Q: Which surface of the target does this antibody Fv cover?

A: The target is a Synechococcales protein of the polynucleotidyl transferase/ribonuclease H fold superfamily. The Fv covers a helix and loop near its C-terminus, plus neighbouring parts of its N-terminal region. All structures and binding outcomes here are computed, not measured.

Q: Here is the target: MTRLLAIDPGRSKCGLVLCELSRQRVIDGLVLPVDDVFQQIQRWNDEEPISTVLLGNGTGSADWEQRLRPLLPVELVEERGTTLRARARYWTLRPPRGWRRLLPEGLRLPPIDLDAFAALVMLEDHLGVRLDWPNPLRNGHAP

And the starting Fv: VH: QVQLVQSGAEVKKPGASVKVSCKASGYTLDQYYIHWVRQAPGQGLEWMGYIDPESGNTKYNEKFRGKATMTSDTSASTAYMELSSLRSDDTAVYYCARFADTNLSFLYWGQGTTVTVSS VL: DIVMTQSPSTLSASVGDRVTITCKASQDIKDNLAWYQQKPGKAPKLLISDATSLESGVPSRFSGSGSGTEFTLTISSLQPDDFATYFCQQHWTLPLTFGQGTKLEIK

How are residues named?

A: HC and LC mark the binder's heavy and light chains, each numbered sequentially rather than by an antibody scheme. Unprefixed residues are the target's. Each variant alters the parent, the best design so far.

Q: HC N57, in CDR-H2, grazes R85 and D125. With HC N57S, is binding tightened or loosened?

A: Greatly loosened, by the look of the prediction. No reliable pose emerges. Serine may be too short to reach those residues, though such faint contacts hardly explain so large a loss.

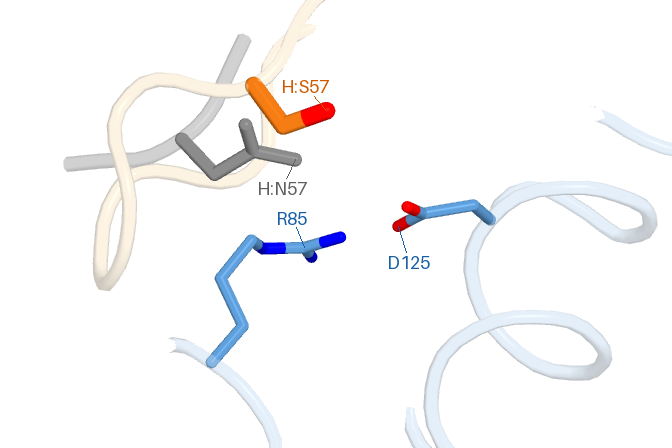
HC N57S near R85 and D125, with the old side chain gray, the new one orange and target residues blue. Here and below, any dashes link polar atoms that lie close in one sampled model; the text counts only contacts that most of the models share.

Q: HC D101, in CDR-H3, brushes R23 and Q24. Does HC D101Y show enhanced affinity over the parent?

A: No, predicted affinity is diminished, and the binder's placement is uncertain. A small acidic side chain may suit the neighbourhood of positively charged R23 better than a bulky ring.

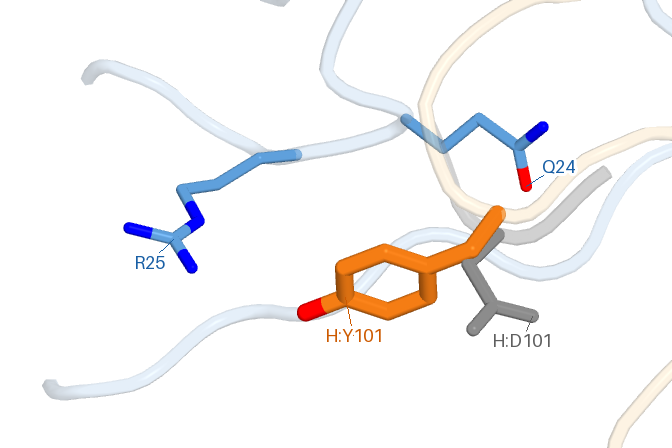
HC D101Y with target Q24 and R25.

Q: HC Y32, in CDR-H1, just reaches Q24. What does HC Y32F do to binding?

A: Nothing notable; predicted binding holds steady. Phenylalanine also skims Q24, suggesting the hydroxyl is dispensable. Elsewhere, LC W92 shifts from L4 to T2. The parent stays.

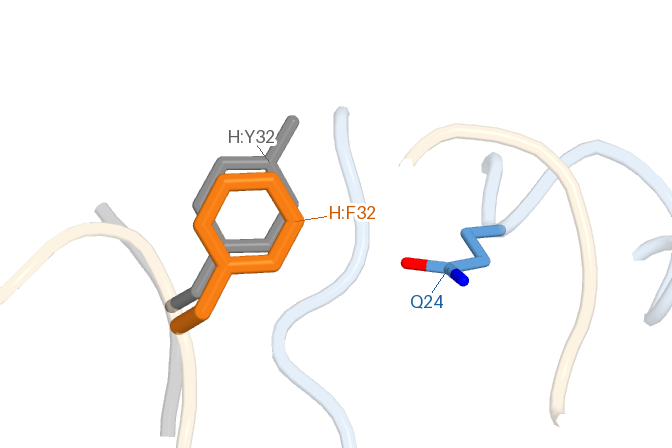
HC Y32F with target Q24.

Q: HC Y50, in CDR-H2, hydrogen-bonds to the D125 backbone and rests against G128. Is HC Y50F worth pursuing?

A: No, it is predicted to bind far worse, with no dependable pose. Only the hydroxyl is removed, which points to its hydrogen bond as an anchor at the end of the target helix.

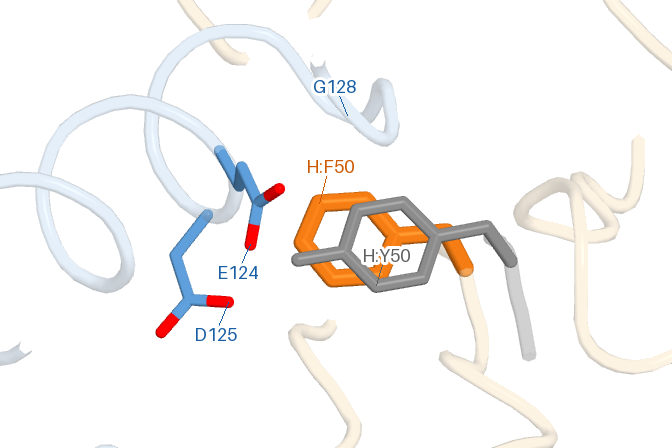
HC Y50F with target E124, D125 and G128.

Q: HC L104, in CDR-H3, nestles against L21, Q24 and V129. Could HC L104M cost the binder some grip?

A: No, the modelled grip stays as before. Methionine keeps those partners and adds L127, while LC W92 picks up T2. Either hydrophobic side chain seems to suit this largely nonpolar patch, and leucine stays.

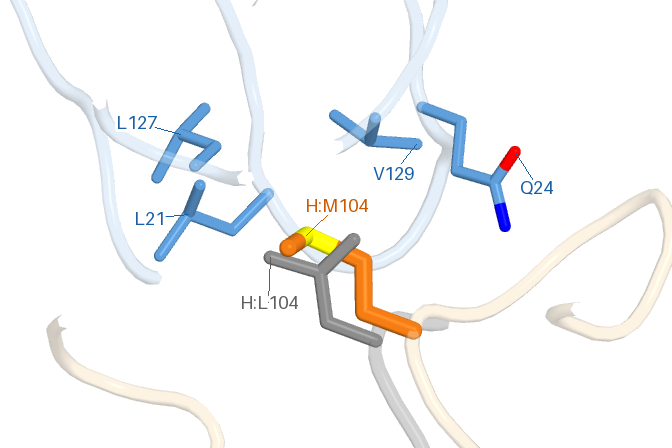
HC L104M with target L21, Q24, L127 and V129.

Q: Back at HC Y32 and its light touch on Q24, does HC Y32L tighten or loosen binding?

A: It loosens predicted binding sharply, leaving no trustworthy pose. Since phenylalanine is tolerated, an aromatic ring may support the binder's own loop shape; the target contact alone doesn't explain it.

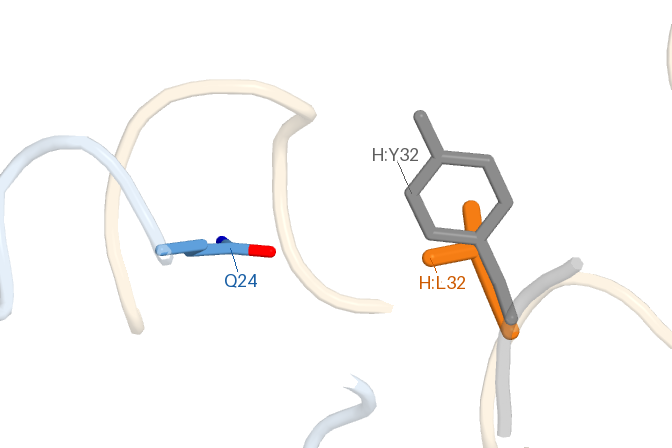
HC Y32L with target Q24.

Q: LC W92, in CDR-L3, lies against L4 and T52. Does LC W92I show enhanced affinity?

A: Yes, predicted affinity is enhanced, and this becomes the parent. Isoleucine only grazes T2 and H126, but LC D31 gains a hydrogen bond to the M1 backbone. Shedding the bulky ring may let the light chain settle better against the target's N-terminus.

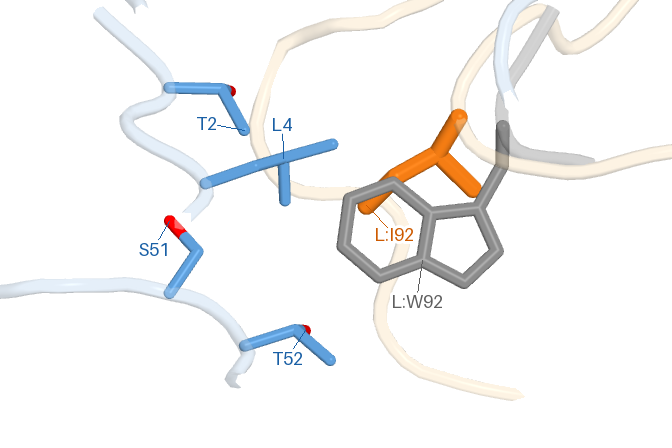
LC W92I with target T2, L4, S51 and T52.

Q: LC D31, in CDR-L1, now hydrogen-bonds to both T2 and the M1 backbone. What does LC D31K do to binding?

A: Nothing notable; computed binding holds steady. Lysine finds no lasting partner, so those bonds appear to contribute little, and probably don't explain the gain from LC W92I. The parent keeps aspartate.

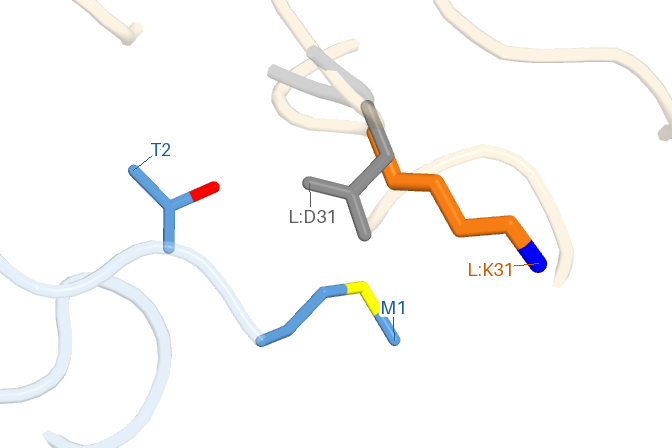
LC D31K with target M1 and T2.

Q: LC L94, in CDR-L3, leans on H126. Is LC L94K worth pursuing?

A: No, it is expected to bind far worse, and no convincing pose forms. Lysine probably brings a poorly compensated charge where leucine offers the histidine ring a nonpolar surface.

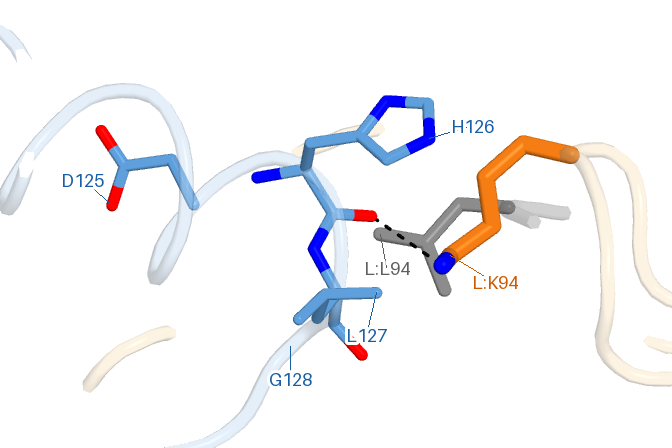
LC L94K with target D125 through G128.

Q: Could LC L94F, replacing that same leucine against H126, cost some grip?

A: Yes, the modelled grip loosens greatly, and the pose is unresolved. Hydrophobicity alone seems insufficient: taken with lysine, this suggests a snug site that suits leucine's size and branched shape.

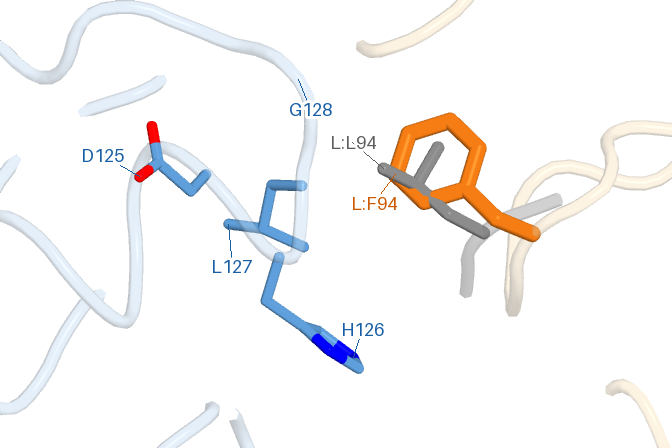
LC L94F with target D125 through G128.

Q: HC L104 still contacts L21, Q24 and V129. With HC L104H, is binding tightened or loosened?

A: Loosened, going by the prediction. Histidine keeps those contacts and hydrogen-bonds to the L21 and R23 backbones. HC Y33 gains contact with E124 and a bond to D125, but HC D52 nears the like-charged D125, and LC D31 loses its bond to M1. Burying a polar ring, along with that repulsion, may cost more than the new bonds repay.

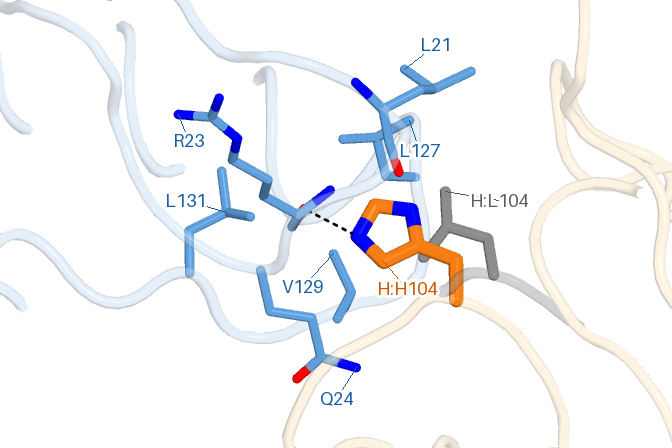
HC L104H with target L21, R23, Q24, L127, V129 and L131.

Q: HC N103, in CDR-H3, hydrogen-bonds through its backbone to Q24. Does HC N103G show enhanced affinity?

A: Yes, computed affinity is enhanced, and the change joins LC W92I in the parent. Glycine keeps the Q24 bond and adds a backbone-to-backbone hydrogen bond with S22, while HC L104 loses its Q24 contact. Glycine's flexibility and lack of a side chain probably let the loop approach this helix more closely.

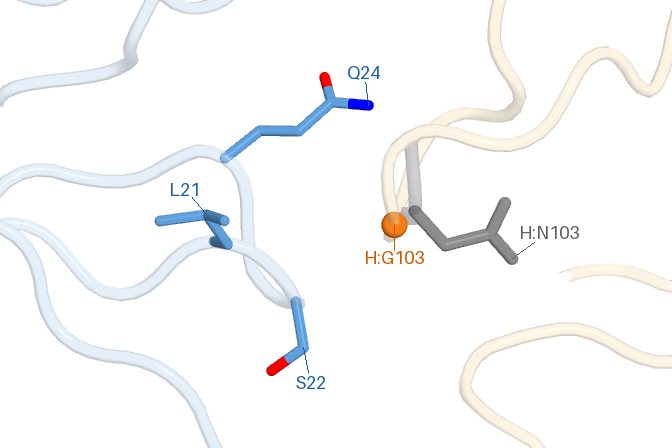
HC N103G with target L21, S22 and Q24.

Q: With HC G103 bonded to S22 and Q24, what does HC G103S do to binding?

A: It weakens predicted binding. The Q24 bond survives and HC L104 meets Q24 again, but the S22 bond disappears. Even a small side chain seems to prevent the closer fit.

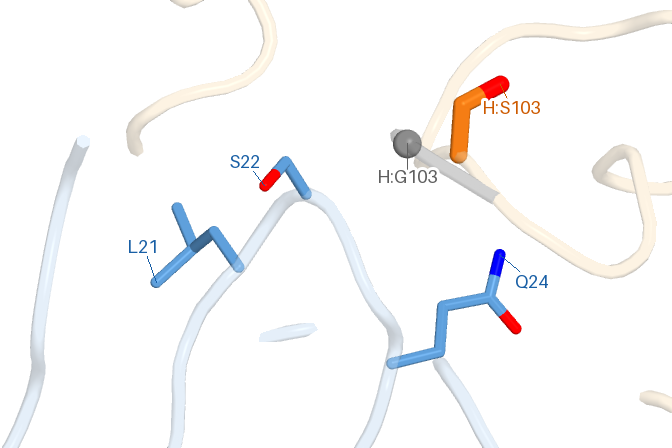
HC G103S with target L21, S22 and Q24.

Q: HC Y50 now sits against both D125 and G128, still bonded to the D125 backbone. Is HC Y50L worth pursuing?

A: No, it is predicted to bind far worse and cannot be placed reliably. Like phenylalanine, leucine lacks the hydroxyl, which again suggests that this hydrogen bond matters.

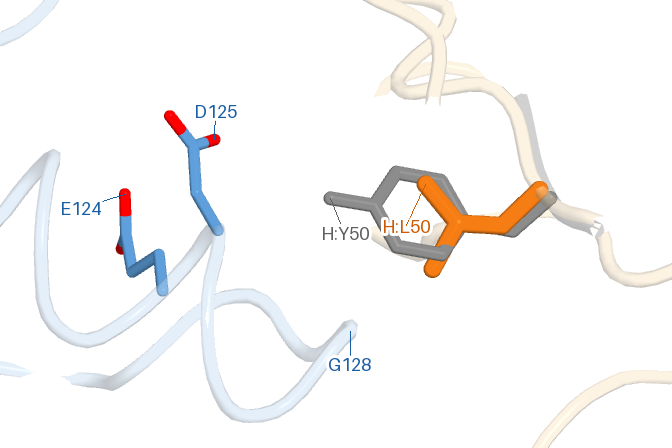
HC Y50L with target E124, D125 and G128.

Q: In this parent, HC N57 presses against R85 and hydrogen-bonds to D125. Could HC N57W cost some grip?

A: No, the expected grip stays as before. Tryptophan keeps both interactions and also lies against D125. Given serine's result in an earlier parent, the position may need a hydrogen-bond donor with enough reach. Asparagine stays.

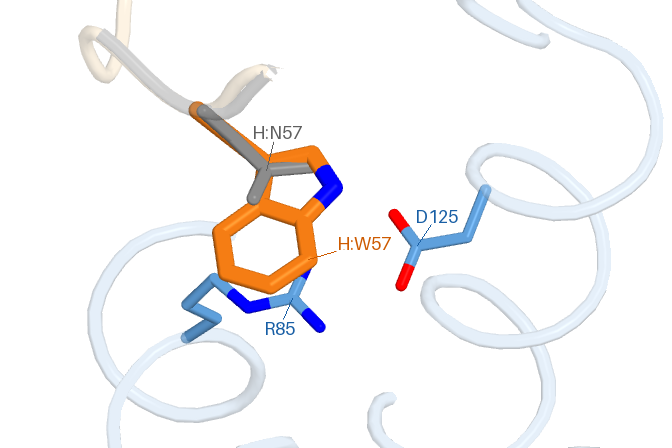
HC N57W with target R85 and D125.

Q: HC E54, in CDR-H2, lies along R130 and forms a salt bridge with it. With HC E54L, is binding tightened or loosened?

A: Seemingly neither, in the prediction. Leucine loses the bridge but contacts R89, T92 and R130. HC Y33 gains contact with E124 and a hydrogen bond to D125, while HC D52 approaches that same negative residue. New packing may offset the lost attraction. The parent keeps glutamate.

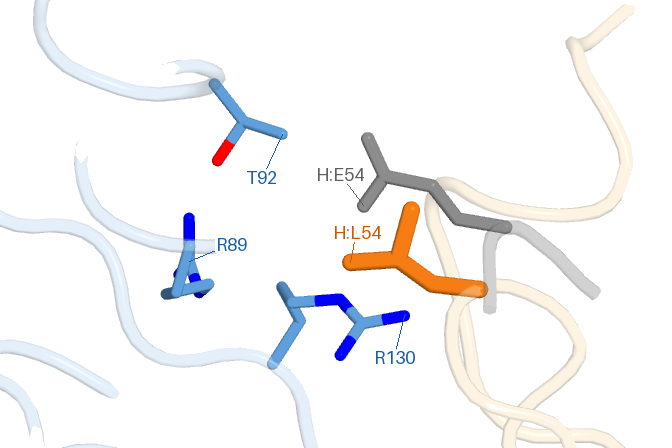
HC E54L with target R89, T92 and R130.

Q: HC G103 still bonds through its backbone to S22 and Q24. Does HC G103T show enhanced affinity?

A: No, modelled affinity is diminished. As with serine, the Q24 bond remains, HC L104 regains Q24, and the S22 bond is lost. Asparagine lacks that bond too, so the required loop shape probably favors glycine.

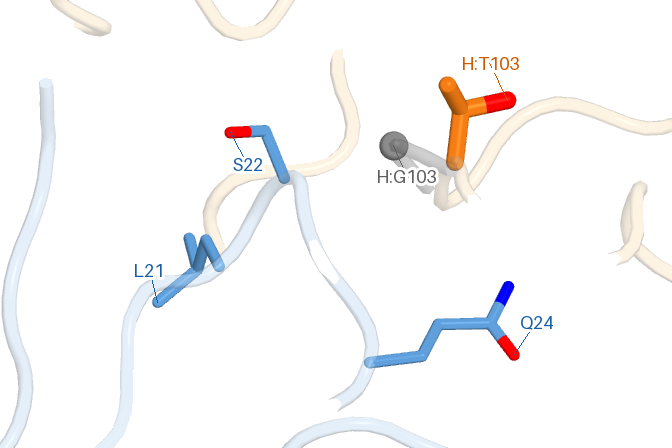
HC G103T with target L21, S22 and Q24.

Q: Which design ranks best overall?

A: The one carrying LC W92I and HC N103G, predicted to bind far better than the start, with a confidently modelled interface.

Its sequence is: VH: QVQLVQSGAEVKKPGASVKVSCKASGYTLDQYYIHWVRQAPGQGLEWMGYIDPESGNTKYNEKFRGKATMTSDTSASTAYMELSSLRSDDTAVYYCARFADTGLSFLYWGQGTTVTVSS VL: DIVMTQSPSTLSASVGDRVTITCKASQDIKDNLAWYQQKPGKAPKLLISDATSLESGVPSRFSGSGSGTEFTLTISSLQPDDFATYFCQQHITLPLTFGQGTKLEIK

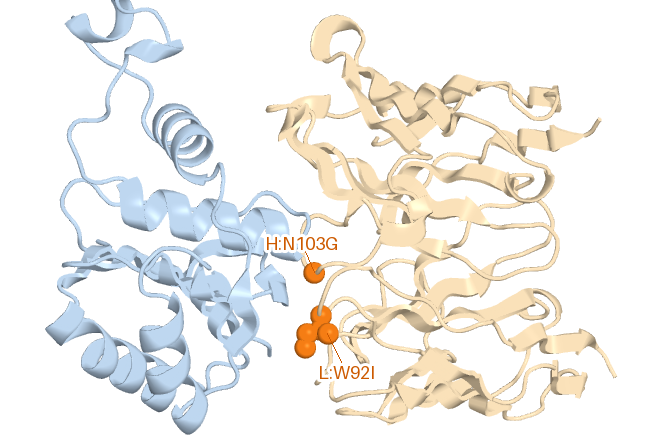
The whole complex, with the target pale blue, the binder pale orange and the changes LC W92I and HC N103G as orange spheres.

Q: What does this target want from a binder?

A: The predictions favor a close fit along D125 to R130: tyrosine at HC 50 to bond with the target backbone, leucine at LC 94 against H126, and asparagine or tryptophan at HC 57 to reach D125. HC Y33, HC H35, HC D52 and HC F99 also engage this stretch, though no variant tests them.

Around L21 to Q24, they favor glycine at HC 103, leucine or methionine at HC 104, aspartate over tyrosine at HC 101, and an aromatic ring at HC 32. At LC 92 they prefer isoleucine to tryptophan, while LC 31 and HC 54 each tolerate a very different side chain.

They argue against removing the HC Y50 hydroxyl, shortening HC N57, putting charge or a ring at LC 94, placing histidine at HC 104, or adding a side chain at HC 103. Extra contacts alone do not promise stronger predicted binding.